Designing a minibinder for a halobacterial cupin

How do you grip a surface that is already comfortable in water? Our site, on a cupin domain-containing protein from Halobacteria, is rich in serines, charged side chains and exposed backbone. Wherever a binder displaces water, it has to supply hydrogen bonds or snug packing in return. The structures and binding effects here are model predictions, and experiments might disagree.

The target: MSDEYSIVRVDDVEPKPSKSSGTDHVDLVEQLGCTEMRPKVWYLSPGDAMSYHRQTEQEELYYVLRGPGRMKIAGELLDVPEGTAVRIPPETNRQVLNDTDSEHVWLIVGAPPATDDGRPASGDD

The starting binder, two helices and a tail: SEKEEIAEQNLKNLTQMKERKSKFAIRKYRESGDTSEEALQELIEELKEIEERFIEVLALPVTNDQ

Backbone model:
Amino acid sequence: MSDEYSIVRVDDVEPKPSKSSGTDHVDLVEQLGCTEMRPKVWYLSPGDAMSYHRQTEQEELYYVLRGPGRMKIAGELLDVPEGTAVRIPPETNRQVLNDTDSEHVWLIVGAPPATDDGRPASGDD
Amino acid sequence: SEKEEIAEQNLKNLTQMKERKSKFAIRKYRESGDTSEEALQELIEELKEIEERFIEVLALPVTNDQ
């Protein structure tokens, strides 16, 4: 068994729904055995939205794999075109949503690793 | 308890998701202007799928993980 790297074809993994928002995802911590980051691939069908939430420890990178992306950050609704990266520090309120007629796909990576780090959006947005 | 608070938040989020998806489906039907039986059956099936998804997800373990 090699400790140097791991490989997965994400398209070969059946996504599972999140209880927190009902959206489908592939958890790459599970698939790759990540130790320093928590990457997930998220699939939003039309009308889907993740919760409007914040993290308490993790900085997160959001990357649009298949757009158009839409995102609410600190109360502001933004267009996030395909191929765009967004960095969000802990405590900033954020929500990914799909108000279009096609599937959107996001890569979202949090670090340092923490489970159950999400909290409801707070404050004045 | 903390677990009860998380469960309540999960339920709130899922209820909002179901409502958002249902409103999106109904709006799409209304805006199409298509009054055919086929268009109505597509809406009905979509609403059934949304409800079935809500029930499926509701049965999952409580989580704060996004």
């Amino acid at each position: 068994m090699s400790d140097e790297y791991s490989i997965v074809r994400v398209d070969d993994v059946e996504p599972k729904p999140s209880k927190s928002s009902g959206t489908d995802h592939v958890d790459l911590v599970e698939q790759l055995g990540c130790t320093e980051m928590r990457p997930k691939v998220w699939y939003l069908s039309p009308g889907d939205a993740m919760s409007y939430h914040r993290q308490t420890e993790q900085e997160e990178l959001y990357y649009v794999l298949r757009g158009p992306g839409r995102m609410k950050i600190a109360g502001e609704l933004l267009d996030v075109p395909e191929g765009t990266a967004v960095r969000i520090p802990p405590e900033t309120n954020r929500q990914v949503l799909n108000d279009t007629d096609s599937e959107h796909v996001w890569l979202i990576v949090g670090a340092p690793p923490a489970t159950d780090d999400g909290r409801p959006a707070s404050g004045d947005d | 308890s903390e677990k009860e608070e998380i469960a309540e938040q999960n339920l709130k989020n899922l209820t909002q998701m179901k409502e958002r998806k249902s409103k999106f489906a109904i709006r799409k039907y209304r805006e199409s202007g298509d009054t055919s039986e086929e268009a109505l059956q597509e809406l009905i099936e979509e609403l059934k799928e949304i409800e079935e998804r809500f029930i499926e997800v509701l049965a999952l373990p409580v989580t704060n993980d996004q």

Each round makes replacements in the binder and compares the result with the template, the best design so far.

Round 1. We begin with K21A/R53L/N64D/Q66A. K21 and R53 form salt bridges with target D48 and D24, while N64 and Q66 reach target D116, G118, K40 and S51. The combination is predicted to impair binding severely. No reliable complex emerges, perhaps because so many polar links go at once.

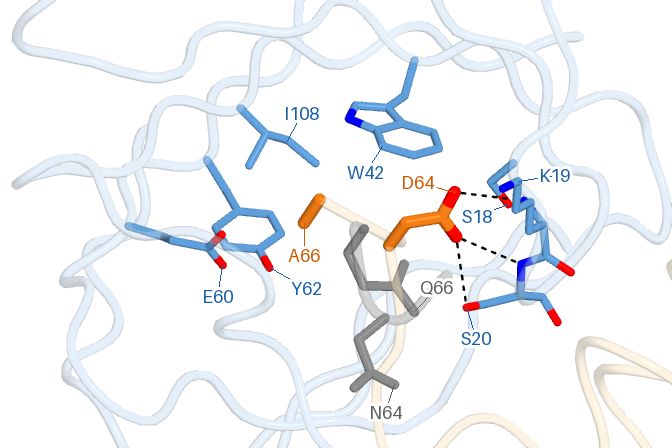
Q66A and N64D near target K19, S20 and W42, with old side chains gray, new ones orange and target residues blue. The close-ups each come from a single predicted structure, whose polar contacts are dashed; some don't hold up in repeat predictions, and the text doesn't count them.

Round 2. K28P replaces a first-helix lysine that has no lasting target contact. This is expected to hurt badly. The binder's placement becomes uncertain, probably because proline lacks the backbone NH that a helix needs.

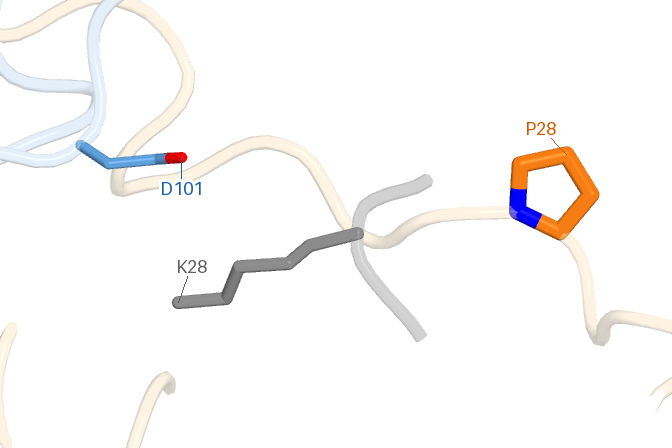
K28P overlaid on the earlier pose, near target D101.

Round 3. Next is R53N, in the second helix, where arginine touches target P17, G22 and D24. Predicted binding is essentially unchanged. Asparagine keeps none of those contacts, so the salt bridge to D24 seems dispensable here.

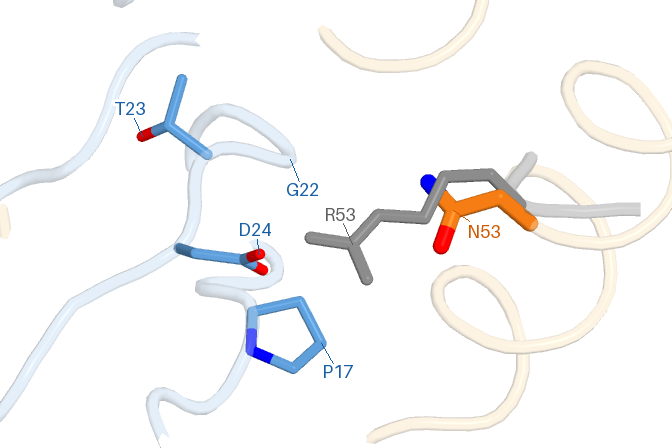
R53N beside target P17, G22 and D24.

Round 4. N10E/R20K alters first-helix residues that rest against target K19 and against target G47 and A49, respectively. The pair is expected to hurt greatly. There is no dependable structure to explain why, though keeping a positive charge at binder position 20 is evidently not enough.

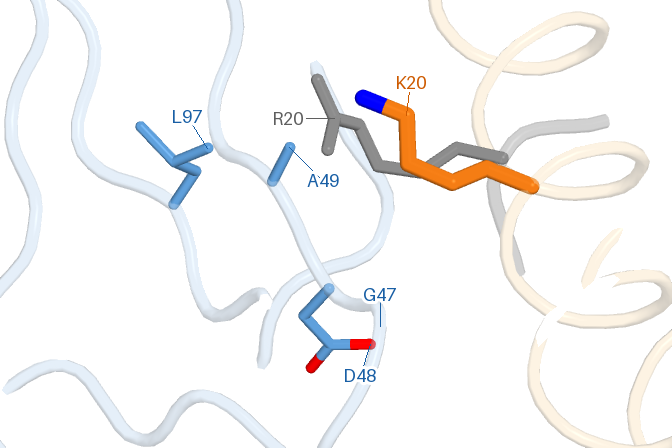
R20K near target G47, D48 and A49.

Round 5. L60Y changes a tail leucine that nestles against target P17 and K19 and bonds to K19 through its backbone. It is predicted to impair binding. Tyrosine only grazes K19, and binder Q9 and N13 lose contacts too, suggesting that the ring fits poorly and shifts the binder.

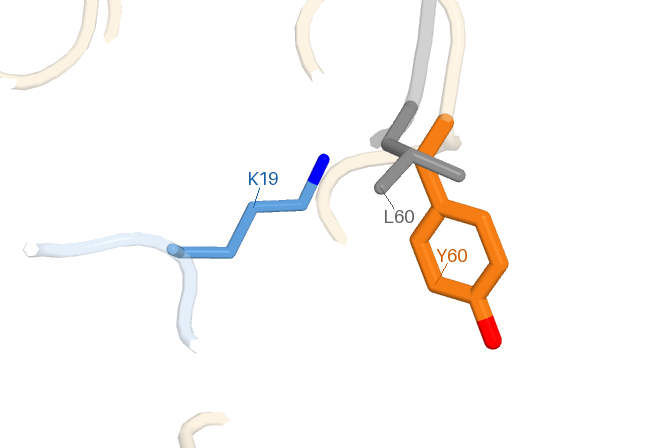
L60Y near target K19, with the old binder overlaid on the new pose.

Round 6. In F24R/R53K, the phenylalanine lies on target P46, G47, D99 and T100, and the arginine pairs with target D24. This is predicted to improve binding, and it becomes the template. K53 preserves the old contacts, while R24 bonds to the target's T100 backbone and forms a salt bridge with D101. A cation plausibly suits that acidic loop, although the replacements are not tested separately.

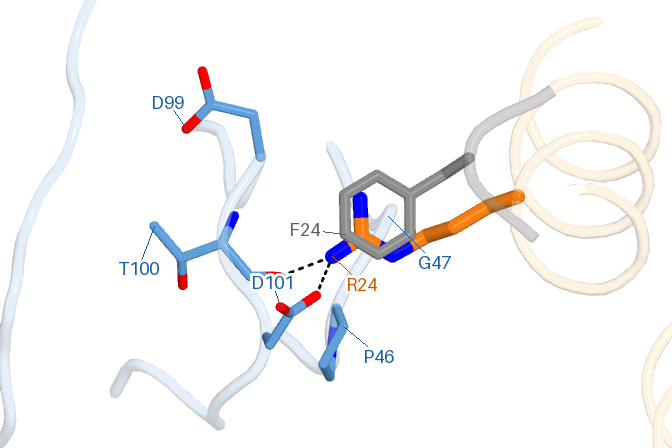
F24R beside target P46, T100 and D101.

Round 7. Now take N10S/R20Q. N10 touches target K19, and R20 bonds to the target's G47 backbone. Together they are expected to hurt substantially. S10 gains a hydrogen bond to K19, but Q20 lets go of the target and binder K21 loses target S45. Glutamine may simply be too short.

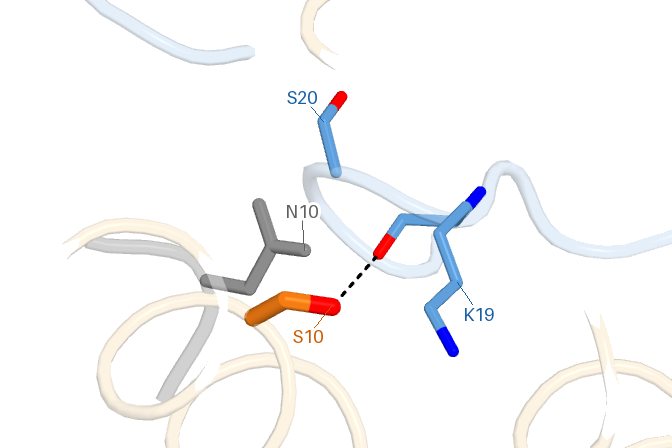
N10S beside target K19 and S20.

Round 8. E2K/L14K/R20L/K53A changes residues contacting, in order, target R119, K19 and S21, G47, and D24. The set is predicted to impair binding sharply. No credible arrangement is found. Putting lysines beside the target's positive R119 and K19 could contribute, as could losing binder R20.

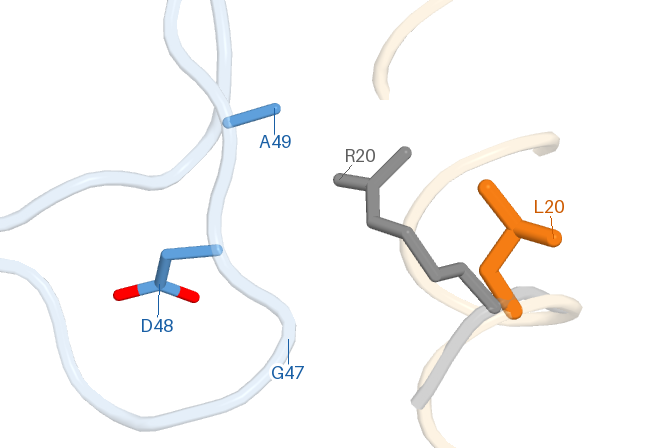
R20L overlaid on the earlier pose, near target G47, D48 and A49.

Round 9. We try V57I/L60D/N64E/D65Q. V57 and L60 cover target P17 and K19, N64 holds target G118, and D65 pairs with target R38 and K40. We can expect this to hurt. I57 still covers P17, and E64 moves to target K19 and S20, but D60 loses the packing and Q65 the salt bridges. New hydrogen bonds apparently fail to compensate.

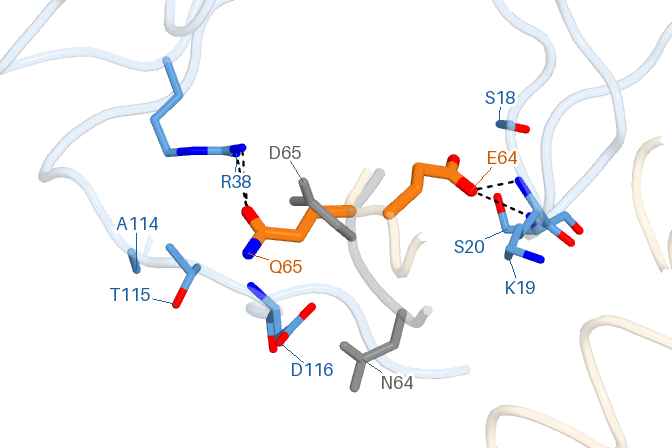
D65Q and N64E among target K19, S20, R38 and D116.

Round 10. N10T/R20L/T63R/D65K revisits the contacts with target K19 and G47, along with T63's hydrogen bond to target D116 and D65's salt bridges. It is expected to hurt a great deal. The complex is left unresolved. Repulsion between K65 and target R38 and K40 is one possible cause among several.

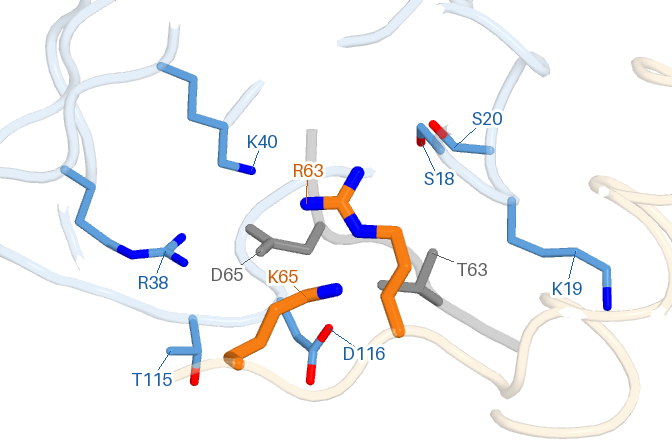
D65K and T63R overlaid on the earlier pose, near target R38, K40 and D116.

Round 11. Consider N13A/R24I/E56Q/Q66E. N13 bonds to target S20, R24 pairs with target D101, E56 brushes target P17, and Q66 meets target K40, S51 and H53. The prediction barely moves, so the template stays. A13 and I24 lose their polar links, while E66 bonds to target S18, S21 and S51 and lies against W42 and M50. Gains and losses may cancel.

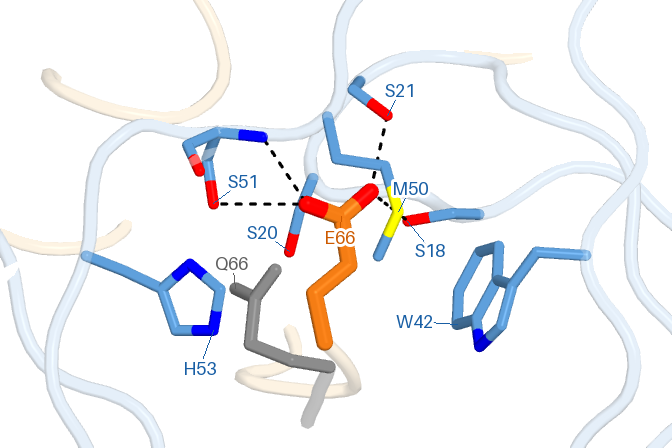
Q66E among target S18, S21, W42, M50 and S51.

Round 12. In E51R/L58E/N64Y/Q66N, E51 has no persistent contact, L58 bonds to target K19 through its backbone, N64 sits at target D116 and G118, and Q66 at target K40, S51 and H53. This set is expected to help, and we carry it all forward. R51 stays clear of the target and E58 keeps the backbone bond. Y64 spreads across target S51, H53, R119 and P120, while N66 bonds to target S20 and H53. Better tail packing is a likely reason, though no single replacement can claim the credit.

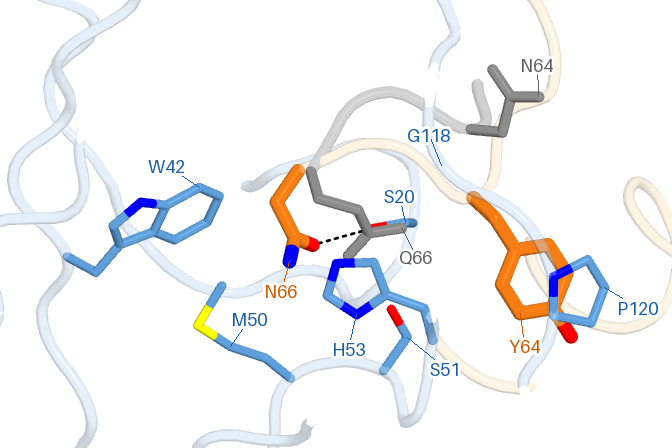
Q66N and N64Y among target S20, W42, H53 and P120.

Round 13. E58Y changes a second-helix residue whose backbone bonds to target K19. It is predicted to make little difference, and we keep glutamate. The bond survives, as you would expect when the side chain takes no part in it.

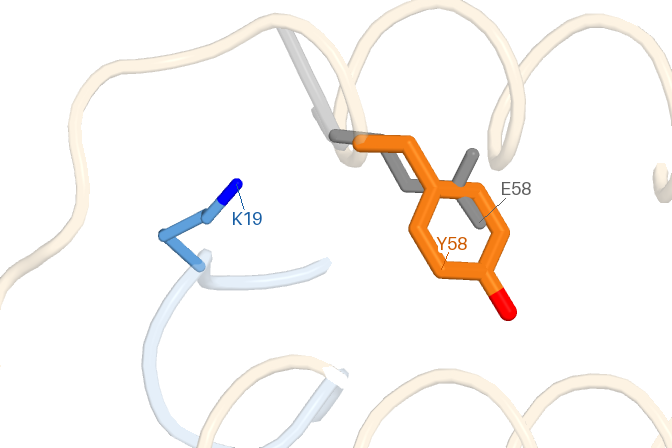
E58Y beside target K19.

Round 14. Here is K53A/D65W. In this template K53 touches target E14 and P17, and D65 pairs with target R38 and bonds around D116. The prediction is that they impair binding. A53 keeps only P17. W65 settles on target S51, H53, R119 and P120, while binder Y64 loses P120. The rings may be competing for one patch, and the salt bridges at both replaced positions are gone.

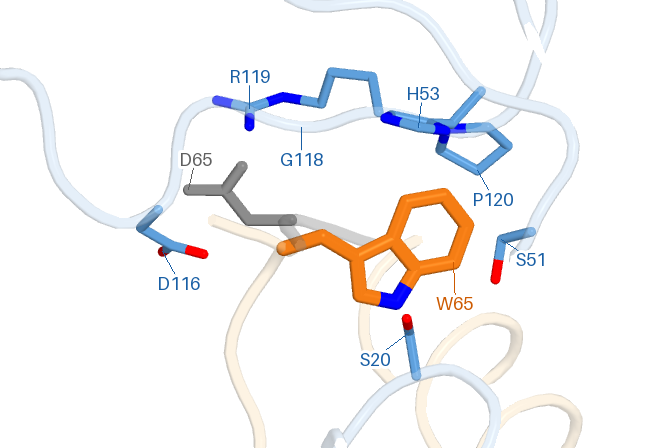
W65, from D65W, beside target S51, H53, R119 and P120.

Round 15. K28R replaces the first-helix lysine, which still has no regular target partner. This is predicted to improve binding and gives us a new template. Arginine makes no lasting contact either. Elsewhere, binder E2 pairs with target R119 and binder Q9 meets target P120, while other contacts fade. The effect may be indirect, and the contacts do not really explain it.

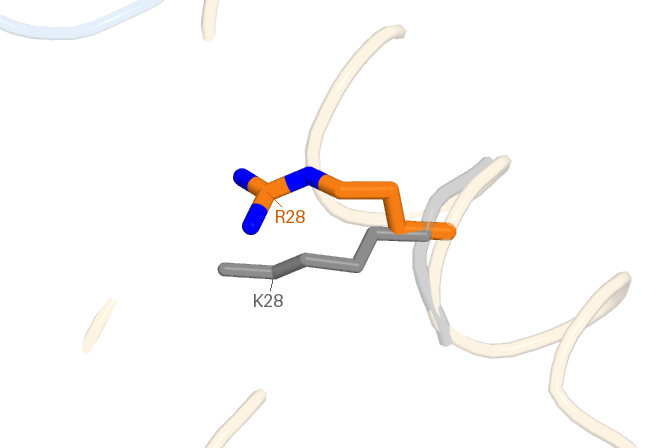
K28R, with the old binder overlaid on the new pose and no target residue close enough to draw.

Round 16. N10L/R20Q/R24K/E56R changes residues touching, in order, target K19, G47, the loop at D101, and P17. A large loss follows in the prediction: binding is impaired, with no trustworthy complex. Binder R20 is once more a suspect, but it never changes alone.

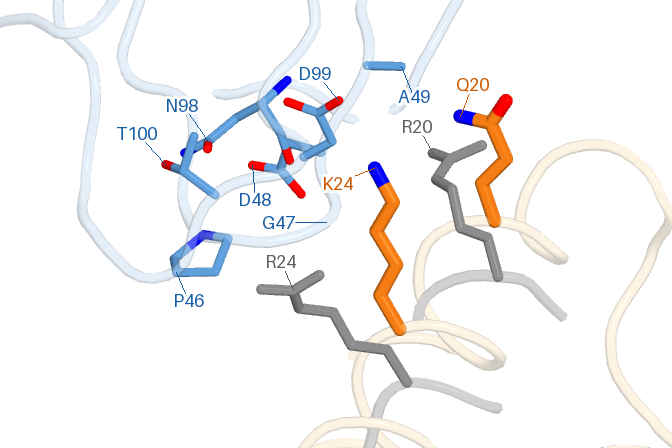
R24K and R20Q overlaid on the earlier pose, near target P46, G47 and T100.

Round 17. With R24M/Y64H/D65N/N66A, we alter R24's salt bridge to target D101, Y64's broad packing, D65's pairing with target R38 and K40, and N66's bonds to target S20 and S51. These replacements are expected to hurt. M24 retains only target P46 and G47, H64 covers less surface, N65 makes glancing contacts, and A66 touches only target W42. The losses probably add up.

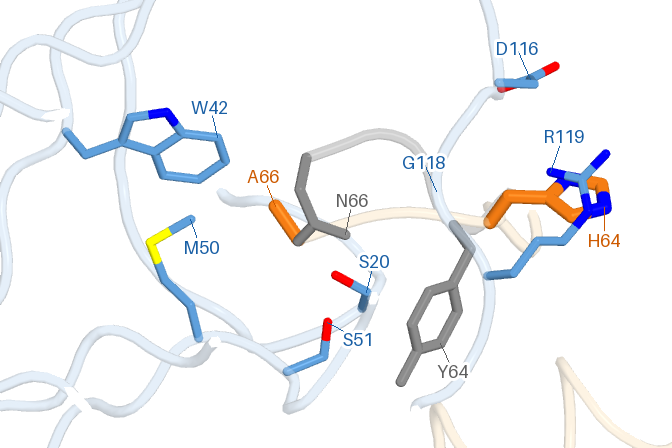
Y64H and N66A among target S20, W42, D116 and R119.

Round 18. In Q9I/V57E, Q9 leans on target P120 and V57 on target P17, K19 and G22. The pair is predicted to impair binding heavily. No convincing placement remains. Burying a carboxylate against proline could be costly, but Q9I may share the blame.

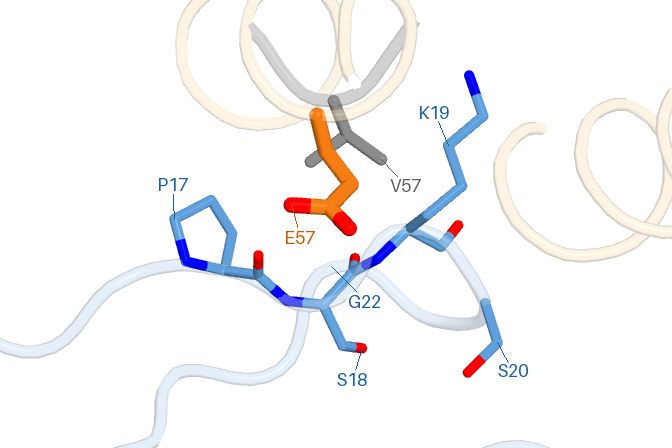
V57E overlaid on the earlier pose, near target P17, K19 and G22.

The best design comes from round 15 and carries F24R/K28R/E51R/R53K/L58E/N64Y/Q66N. It is predicted to bind far better than the start, with a confidently modelled interface.

Its sequence: SEKEEIAEQNLKNLTQMKERKSKRAIRRYRESGDTSEEALQELIEELKEIREKFIEVEALPVTYDN

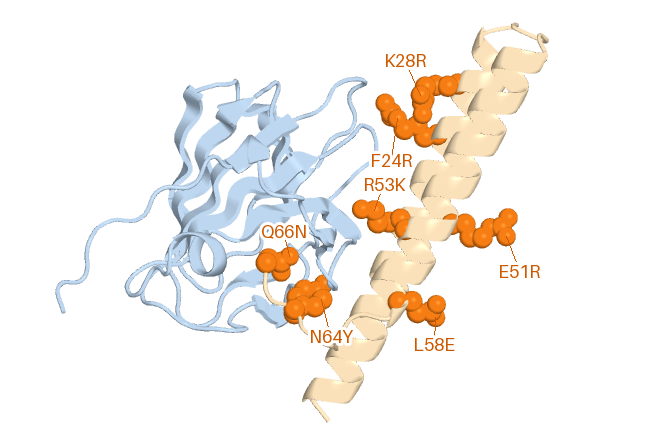
The final complex, with the target pale blue, the binder pale orange and side chains that differ from the start as orange spheres.

So what does this target want? Around its P17 and K19, the predictions favor aliphatic side chains at binder positions 57 and 60, supported by backbone hydrogen bonds. Along the first helix they favor long cations: R20 at the target's G47 backbone, K21 at target D48 and R24 at target D101. In the tail they favor tyrosine at 64 over target H53 and P120, aspartate at 65 facing target R38 and K40, and a hydrogen-bonding side chain at 66. Much of this rests on grouped replacements.

Binder positions 53 and 58 look more forgiving, and arginine is favored at 28 for unclear reasons. The predictions argue against proline within the first helix and tyrosine at 60. More tentatively, they discourage replacing N10 or R20, putting acids at 57 or 60, and giving up the negative charge at 65.